# Shaping an antibody Fv against a plasmid stabilization protein

The target is a bacterial plasmid stabilization protein, or possibly one domain of it.

Target sequence: MTIIKDVYFMNRLYIILRYIARDKKSASKKFENELNQKIKALIDSPYKYRASYYFESNEYRDLIYHGYTIIYKVQSDKILVLDIFKWQEK

Starting antibody: VH: EVQLVESGGGLVQPGRSLKLSCLASGSPISSLAMKWIRQAPGKGLEWVASILAGSDTTYYADTVKGRFTISRDNARNTLYLQMTSLRSEDTALYYCAAKKVIDRNVTLAFWGPGTVVTVSS VL: EIVLTQSPTTMAASPGEKVTLNCLASSSVSDITWYQQKSGASPKLWIYGTSKLASGVPNRFSGSGSGTSYSLAISSMEAEDVATYYCLHKDENYRYTFGAGTKLELK

Predicted complex (target, then binder):
Amino acid sequence: MTIIKDVYFMNRLYIILRYIARDKKSASKKFENELNQKIKALIDSPYKYRASYYFESNEYRDLIYHGYTIIYKVQSDKILVLDIFKWQEK
Amino acid sequence: EVQLVESGGGLVQPGRSLKLSCLASGSPISSLAMKWIRQAPGKGLEWVASILAGSDTTYYADTVKGRFTISRDNARNTLYLQMTSLRSEDTALYYCAAKKVIDRNVTLAFWGPGTVVTVSS
Amino acid sequence: EIVLTQSPTTMAASPGEKVTLNCLASSSVSDITWYQQKSGASPKLWIYGTSKLASGVPNRFSGSGSGTSYSLAISSMEAEDVATYYCLHKDENYRYTFGAGTKLELK
Repeated sequence: MTIIKDVYFMNRLYIILRYIARDKKSASKKFENELNQKIKALIDSPYKYRASYYFESNEYRDLIYHGYTIIYKVQSDKILVLDIFKWQEK
Repeated sequence: EVQLVESGGGLVQPGRSLKLSCLASGSPISSLAMKWIRQAPGKGLEWVASILAGSDTTYYADTVKGRFTISRDNARNTLYLQMTSLRSEDTALYYCAAKKVIDRNVTLAFWGPGTVVTVSS
Repeated sequence: EIVLTQSPTTMAASPGEKVTLNCLASSSVSDITWYQQKSGASPKLWIYGTSKLASGVPNRFSGSGSGTSYSLAISSMEAEDVATYYCLHKDENYRYTFGAGTKLELK
């Protein structure tokens, strides 16, 4: 089972990392490293996180990390990491 | 385009059972998140039950929990609502409603015309 | 559990009038969906994500709000807008809560 990161996810992650780095570069690196480890760990536990609030499907999952939501899809041979965004407190 | 058609409604006595069907066309039911919504005569909309796409994970309104069972058969492209221990307050027009799983920000966009259930002595 | 209170229960408007329908949540919610239901018809998705118009919805409709207070507005009432409008909230367990509806009539 492999992890594939969608270009949309990578682009939005880059924006988030740049935002954090403007405040503190070490915090941005820590964020990236910890997030990558959590994503890598999905190979061993693909269904660890809840079914996605947005998709209402068992195959789509919401990983929560420091107030960010990472949407990923579980397929038989791969995990597609699709998006990252901040949860809106409305 | 996704189309939904409900059937199986009718007049039944309190305490009896009834099974509703919702036939989907234009998309595999496996790609839909589906729900039963009901509307009592002259009243508003009430959510009854949900089933997640890609699993048998189900959720129920408190008013029907333990009495109603939502299920689907992917091979027949059909959603079901098994109703037992029916009460007069279950009298309503029952809608089958769905969203495409891929449409992440959209709620129930596809609705059938509904099937009437009347629970009366 | 969230309760959605719609006001007014019934409203009448003349052609060309601005209309505002309100949906008050008992506690803060992330967004609200609106459905239009004409007499004898199934509900139609009208506004989703608080402010996004569903396909085919005229631009005179808008949605807004945040926290507990949400609204659907019609900038200029037309006869075809006569319907009952329902607001909806979806929770994290995919439970749907509808408001009781606002019946919009032509004056």

The site centers on the target loop from R50 to N58, alongside strand residues Y60, I71, D83 and F85 and helical W87. Antibody residues are marked heavy or light and numbered sequentially along each chain. Every structure and outcome here comes from computation, not experiment. Each variant is built on, and compared with, the best design so far.

## Heavy-chain contacts and the light-chain edge

Problem: Does heavy K35L/S55H make the antibody bind better?

Solution: No, predicted binding is far worse. Heavy K35 forms a salt bridge with target E56, which leucine cannot do, and heavy S55 rests against target N58. The variant has no reliable pose, and the two mutations' effects cannot be separated.

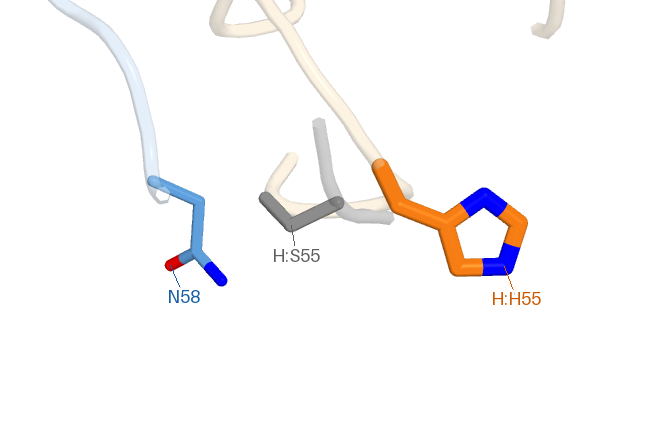
Heavy S55H near target N58, with the old side chain in gray, the new one in orange and the target in blue. Each close-up shows one of several predicted models, with close polar atoms joined by dashes; the description keeps to bonds found in a majority of the models.

Problem: Does light V29D leave the target bound more firmly?

Solution: No, about as firmly in the prediction. The CDR-L1 valine only grazes target K90, while the aspartate lies against target W87. Heavy K99 also meets target E56, but neither contact brings a clear benefit.

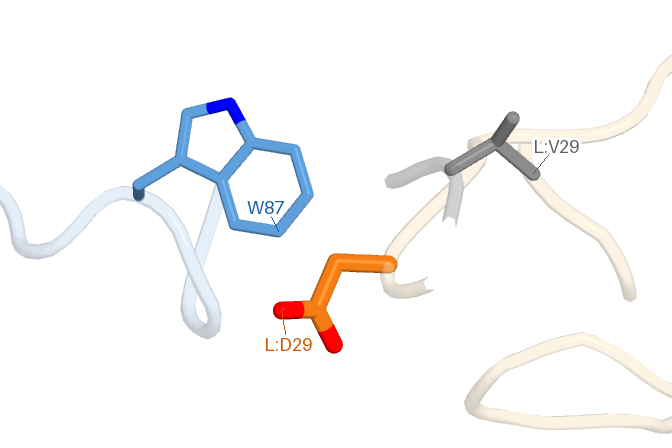
Light V29D beside target W87, with the old binder laid onto the new pose.

Problem: Does heavy K35S strengthen or weaken the complex?

Solution: It weakens the modelled complex greatly, leaving no trustworthy pose. Serine is short and uncharged, so it cannot replace the salt bridge to target E56. As the only mutation here, it suggests that this CDR-H1 lysine anchors the interface.

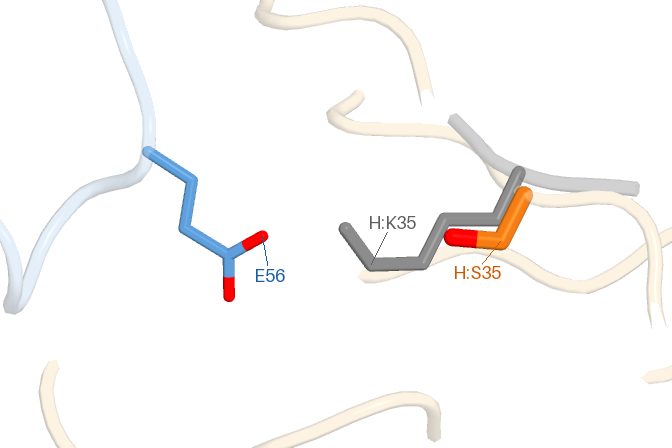
Heavy K35S with target E56.

Problem: Is the variant with heavy L52P and light Y96F a poorer binder?

Solution: Yes, it is predicted to be poorer. Both original residues meet target E56, the leucine by packing and the tyrosine by a hydrogen bond. Proline constrains the CDR-H2 backbone and phenylalanine lacks the hydroxyl, but with the pose uncertain, neither can be singled out.

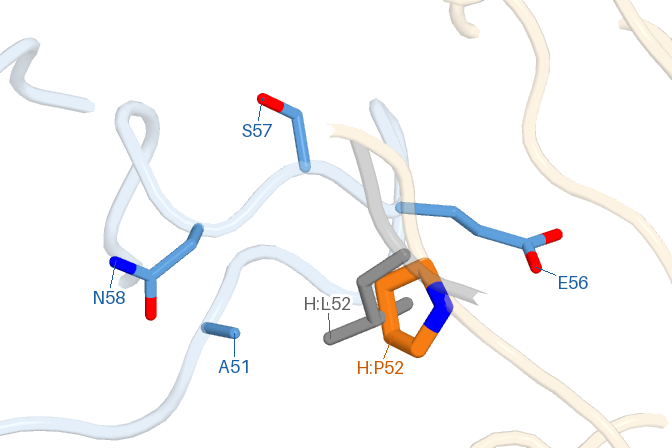
Heavy L52P with target A51, E56, S57 and N58.

Problem: What would you expect from heavy L52G/S55A?

Solution: Expect weaker binding, likely. These CDR-H2 residues lie against target E56 and N58, respectively, and both become smaller. Lost packing or a floppier loop could be responsible, though no dependable pose emerges to show it.

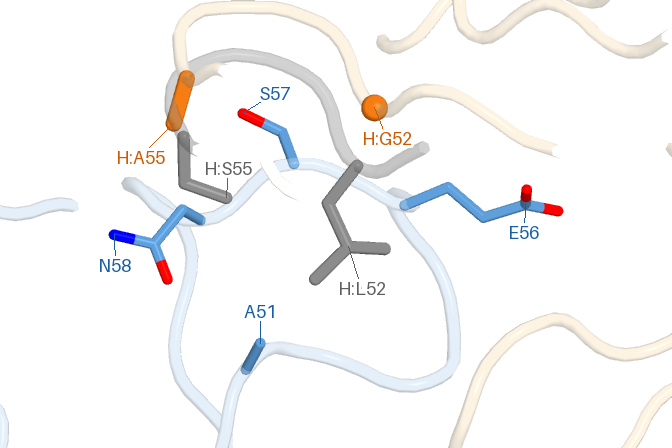
Heavy L52G/S55A with target A51, E56, S57 and N58.

## The light-chain loops

Problem: Does light S30E/K90F improve binding?

Solution: No, computed binding is worse, and the pose is unresolved. Light S30 only brushes target Y53, Q88 and K90. Light K90, in CDR-L3, hydrogen-bonds with target Y53 and forms a second salt bridge to target E56. Losing that charge is a plausible cause, although the added glutamate may contribute.

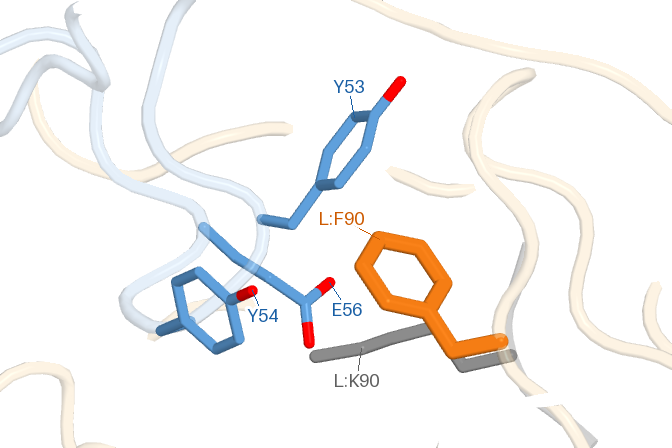
Light K90F with target Y53, Y54 and E56.

Problem: Is the target held more firmly with light N93S?

Solution: No, the predicted hold is about the same. The asparagine hydrogen-bonds to target R50, which the shorter serine scarcely reaches. Light E92 gains a salt bridge to that arginine, perhaps making up the difference.

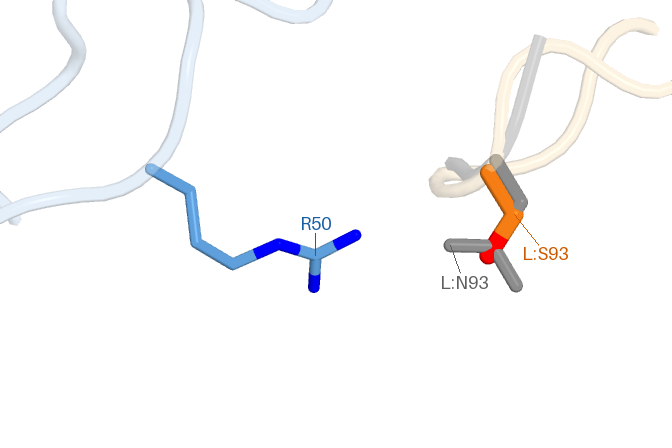
Light N93S beside target R50.

Problem: Does light S30I/Y94Q strengthen or weaken the complex?

Solution: It does neither in the model. Isoleucine turns the faint contacts of light S30 into packing on target Y53, W87 and K90. At light 94, glutamine moves a hydrogen bond from the backbone of target A51 to that of S52, and keeps packing on target E56 but not on S52 or Y53. Gains and losses may cancel.

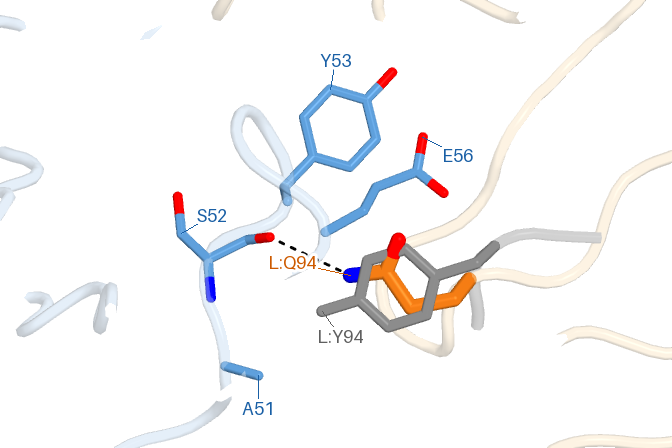
Light Y94Q with target A51, S52, Y53 and E56.

Problem: Is light K90Y a poorer binder?

Solution: Yes, by prediction. Tyrosine keeps its own backbone hydrogen bond to target Y53 and still packs on target Y53 and E56. However, the E56 salt bridge and the bond to the Y53 backbone disappear. New contacts elsewhere, including a salt bridge from light D31 to target K90, do not compensate, so the lysine's charged tip appears to matter.

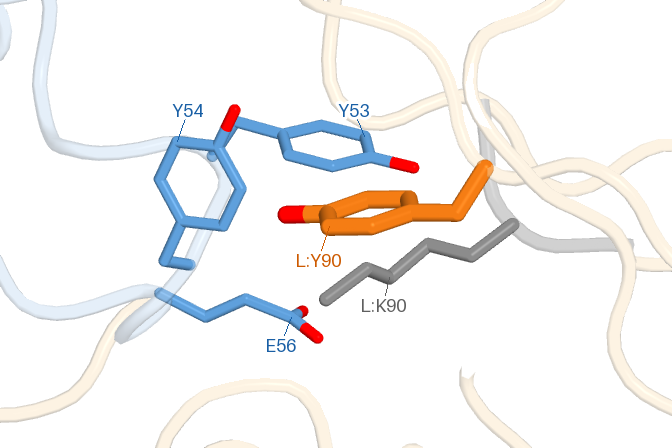
Light K90Y with target Y53, Y54 and E56.

## Both flanks of the target loop

Problem: What should we expect from heavy A53N?

Solution: Expect stronger binding, probably. The CDR-H2 alanine makes backbone-to-backbone hydrogen bonds with target E56 and N58 and packs on S57. Asparagine gives up the E56 bond but hydrogen-bonds to S57, keeping the rest. Heavy L52 also gains packing on target S57 and N58, and light E92 on target R50. A polar amide seems to suit this polar stretch, and the variant becomes the best design so far.

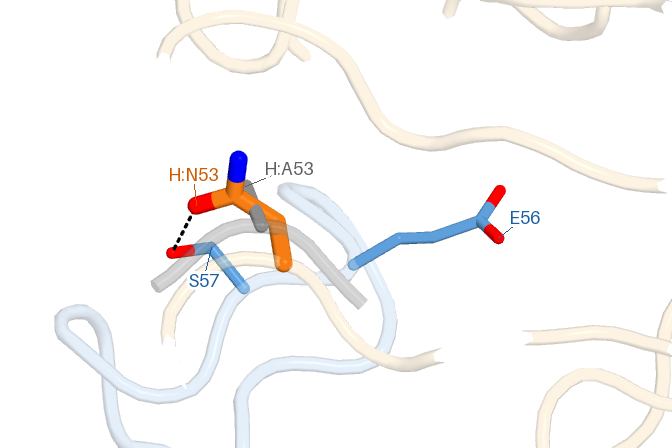
Heavy A53N with target E56 and S57.

Problem: Does heavy L52T with light K90V make the antibody bind better?

Solution: No, modelled binding falls sharply, and no convincing pose remains. Heavy L52 now spans target A51, E56, S57 and N58, a reach the shorter threonine is unlikely to match. Valine also removes light K90's charge pairing with target E56. Either loss could contribute.

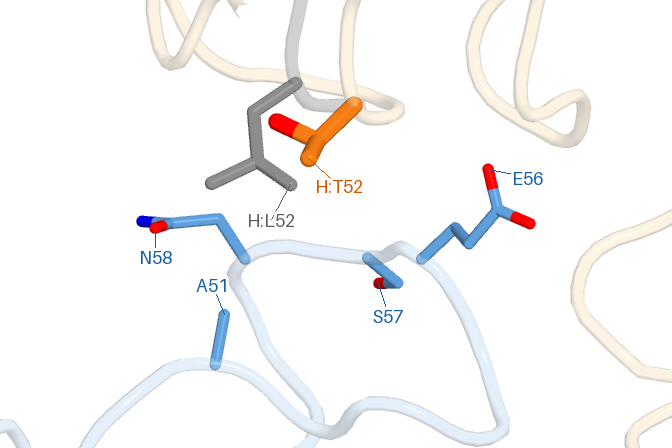
Heavy L52T with target A51, E56, S57 and N58.

Problem: Does light Y94L give a firmer grip on the target?

Solution: Yes, the predicted grip is firmer. Tyrosine hydrogen-bonds to the backbone of target A51 and packs on A51, S52 and E56. Leucine simply packs on target Y53 and E56, while heavy L52 loses contact with E56. A compact nonpolar side chain may fit better beside the Y53 ring than tyrosine or glutamine does. Light Y94L is carried forward with heavy A53N.

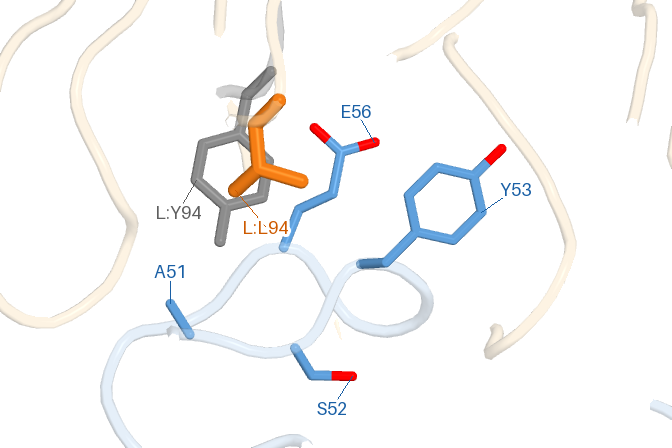
Light Y94L with target A51, S52, Y53 and E56.

Problem: Does light G49L strengthen or weaken the complex?

Solution: Neither, according to the prediction. Glycine and leucine alike only skim target K90, so the extra bulk in CDR-L2 finds little to rest on. Heavy R104 gains packing on target F85 without evident benefit.

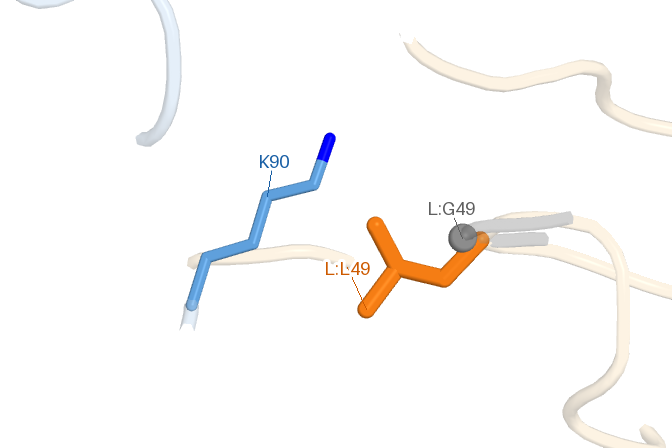
Light G49L near target K90.

Problem: Is light E92Y/Y96F a poorer binder?

Solution: No, it is predicted to be a better one. At light 92, tyrosine gives up glutamate's salt bridge to target R50 but packs on both R50 and Y53, good partners for an aromatic ring. At light 96, phenylalanine loses the hydrogen bond to target E56 and hardly touches it. Heavy T107 now hydrogen-bonds to E56, heavy A33 packs on it, and heavy R104 no longer sits near the like-charged target R12. The mutations share the credit, and both are carried forward.

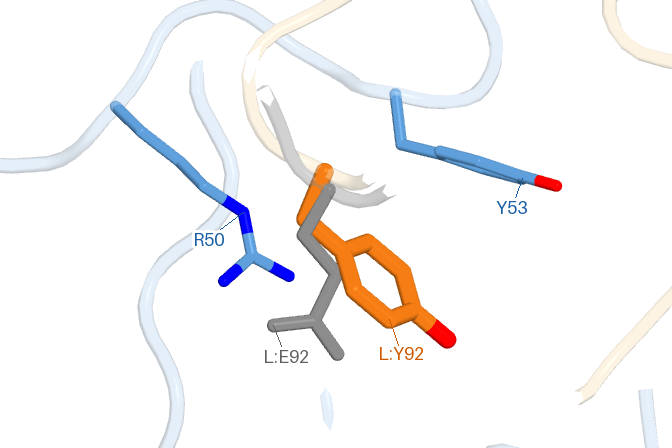
Light E92Y with target R50 and Y53.

## CDR-H2 and CDR-L3

Problem: What would you expect from heavy L52T/G54S?

Solution: Expect much weaker binding. Leucine packs on target A51, S57 and N58, whereas threonine packs only on E56. Glycine grazes target N58, and serine adds just a faint touch on target E59. Heavy N53 also loses its backbone bond with target N58, suggesting that the pair disturbs how CDR-H2 sits.

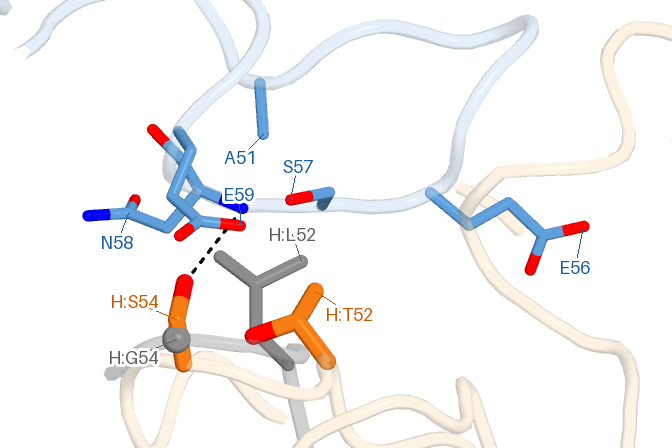
Heavy L52T/G54S with target A51, E56, S57, N58 and E59.

Problem: Does light D91Y improve binding?

Solution: No, predicted binding is far worse. Aspartate has only a marginal contact with target Y53, and tyrosine with target F55, yet the pose shifts. Heavy K99 loses its hydrogen bond to the target F55 backbone, heavy V101 its packing on F55, and light Y92 its packing on target R50. The aspartate may support the shape of CDR-L3, though its own contacts do not explain the result.

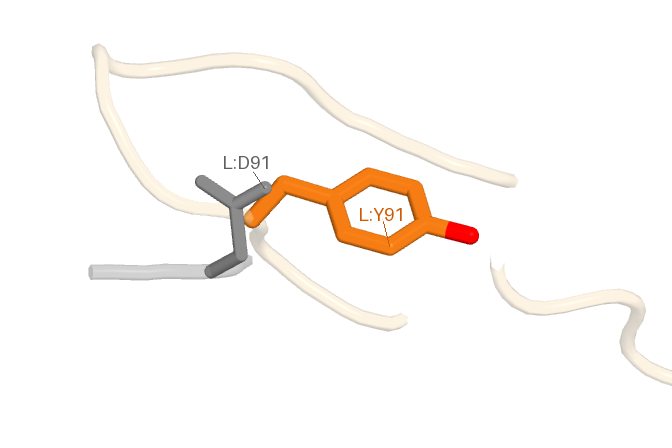
Light D91Y, with the old binder laid onto the new pose and no target residue close enough to draw.

Problem: Does heavy N53A leave the target bound more firmly?

Solution: No, much less firmly in the model. Alanine's backbone hydrogen-bonds to target E56, S57 and N58, but asparagine's side-chain bond to S57 is gone. Heavy L52 swaps packing on target A51 for E56, and heavy K99 loses its bond to the target F55 backbone. This reversal again points to the value of the amide.

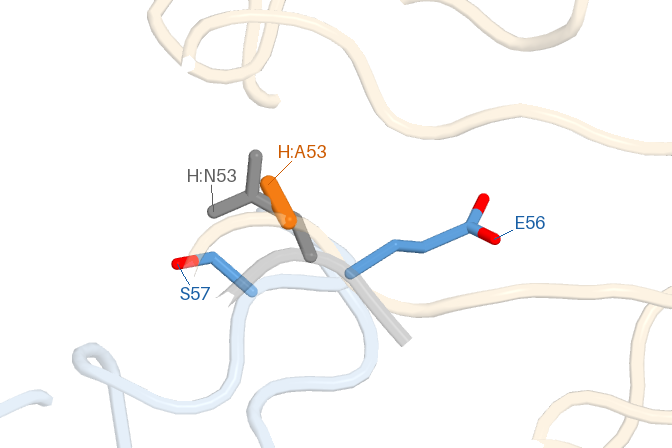
Heavy N53A with target E56 and S57.

## What the target wants

The best design overall combines heavy A53N with light E92Y/Y94L/Y96F. It is predicted to bind far better than the starting antibody, with a confidently modelled interface.

Final antibody: VH: EVQLVESGGGLVQPGRSLKLSCLASGSPISSLAMKWIRQAPGKGLEWVASILNGSDTTYYADTVKGRFTISRDNARNTLYLQMTSLRSEDTALYYCAAKKVIDRNVTLAFWGPGTVVTVSS VL: EIVLTQSPTTMAASPGEKVTLNCLASSSVSDITWYQQKSGASPKLWIYGTSKLASGVPNRFSGSGSGTSYSLAISSMEAEDVATYYCLHKDYNLRFTFGAGTKLELK

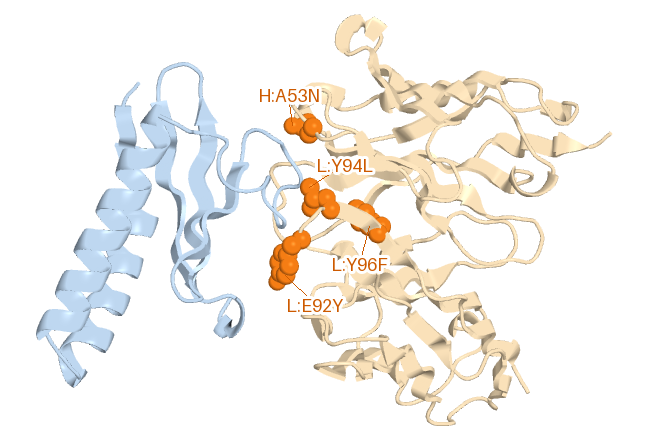
The final complex, with the target in pale blue, the antibody in pale orange and side chains that differ from the start as orange spheres.

The predictions favor lysines at heavy 35 and light 90, both paired with target E56. Along target S57 and N58, they favor asparagine at heavy 53 and leucine at heavy 52, although that leucine is only ever replaced alongside another mutation. Near target R50 and Y53, they favor packing: leucine at light 94, and tyrosine at light 92 together with phenylalanine at light 96.

CDR-H3 supplies the rest of the core, untested by mutation. Heavy K99 bonds to the backbone of target Y54 and F55, heavy V101 packs on target F55 and Y60, heavy R104 pairs with target D83, and heavy T107 bonds to target E56.

The changes tried at light 29, 49 and 93 make little predicted difference. The ones to avoid are those that remove either positive charge paired with target E56, shrink heavy 52 or 53, or put a bulky ring in place of light D91.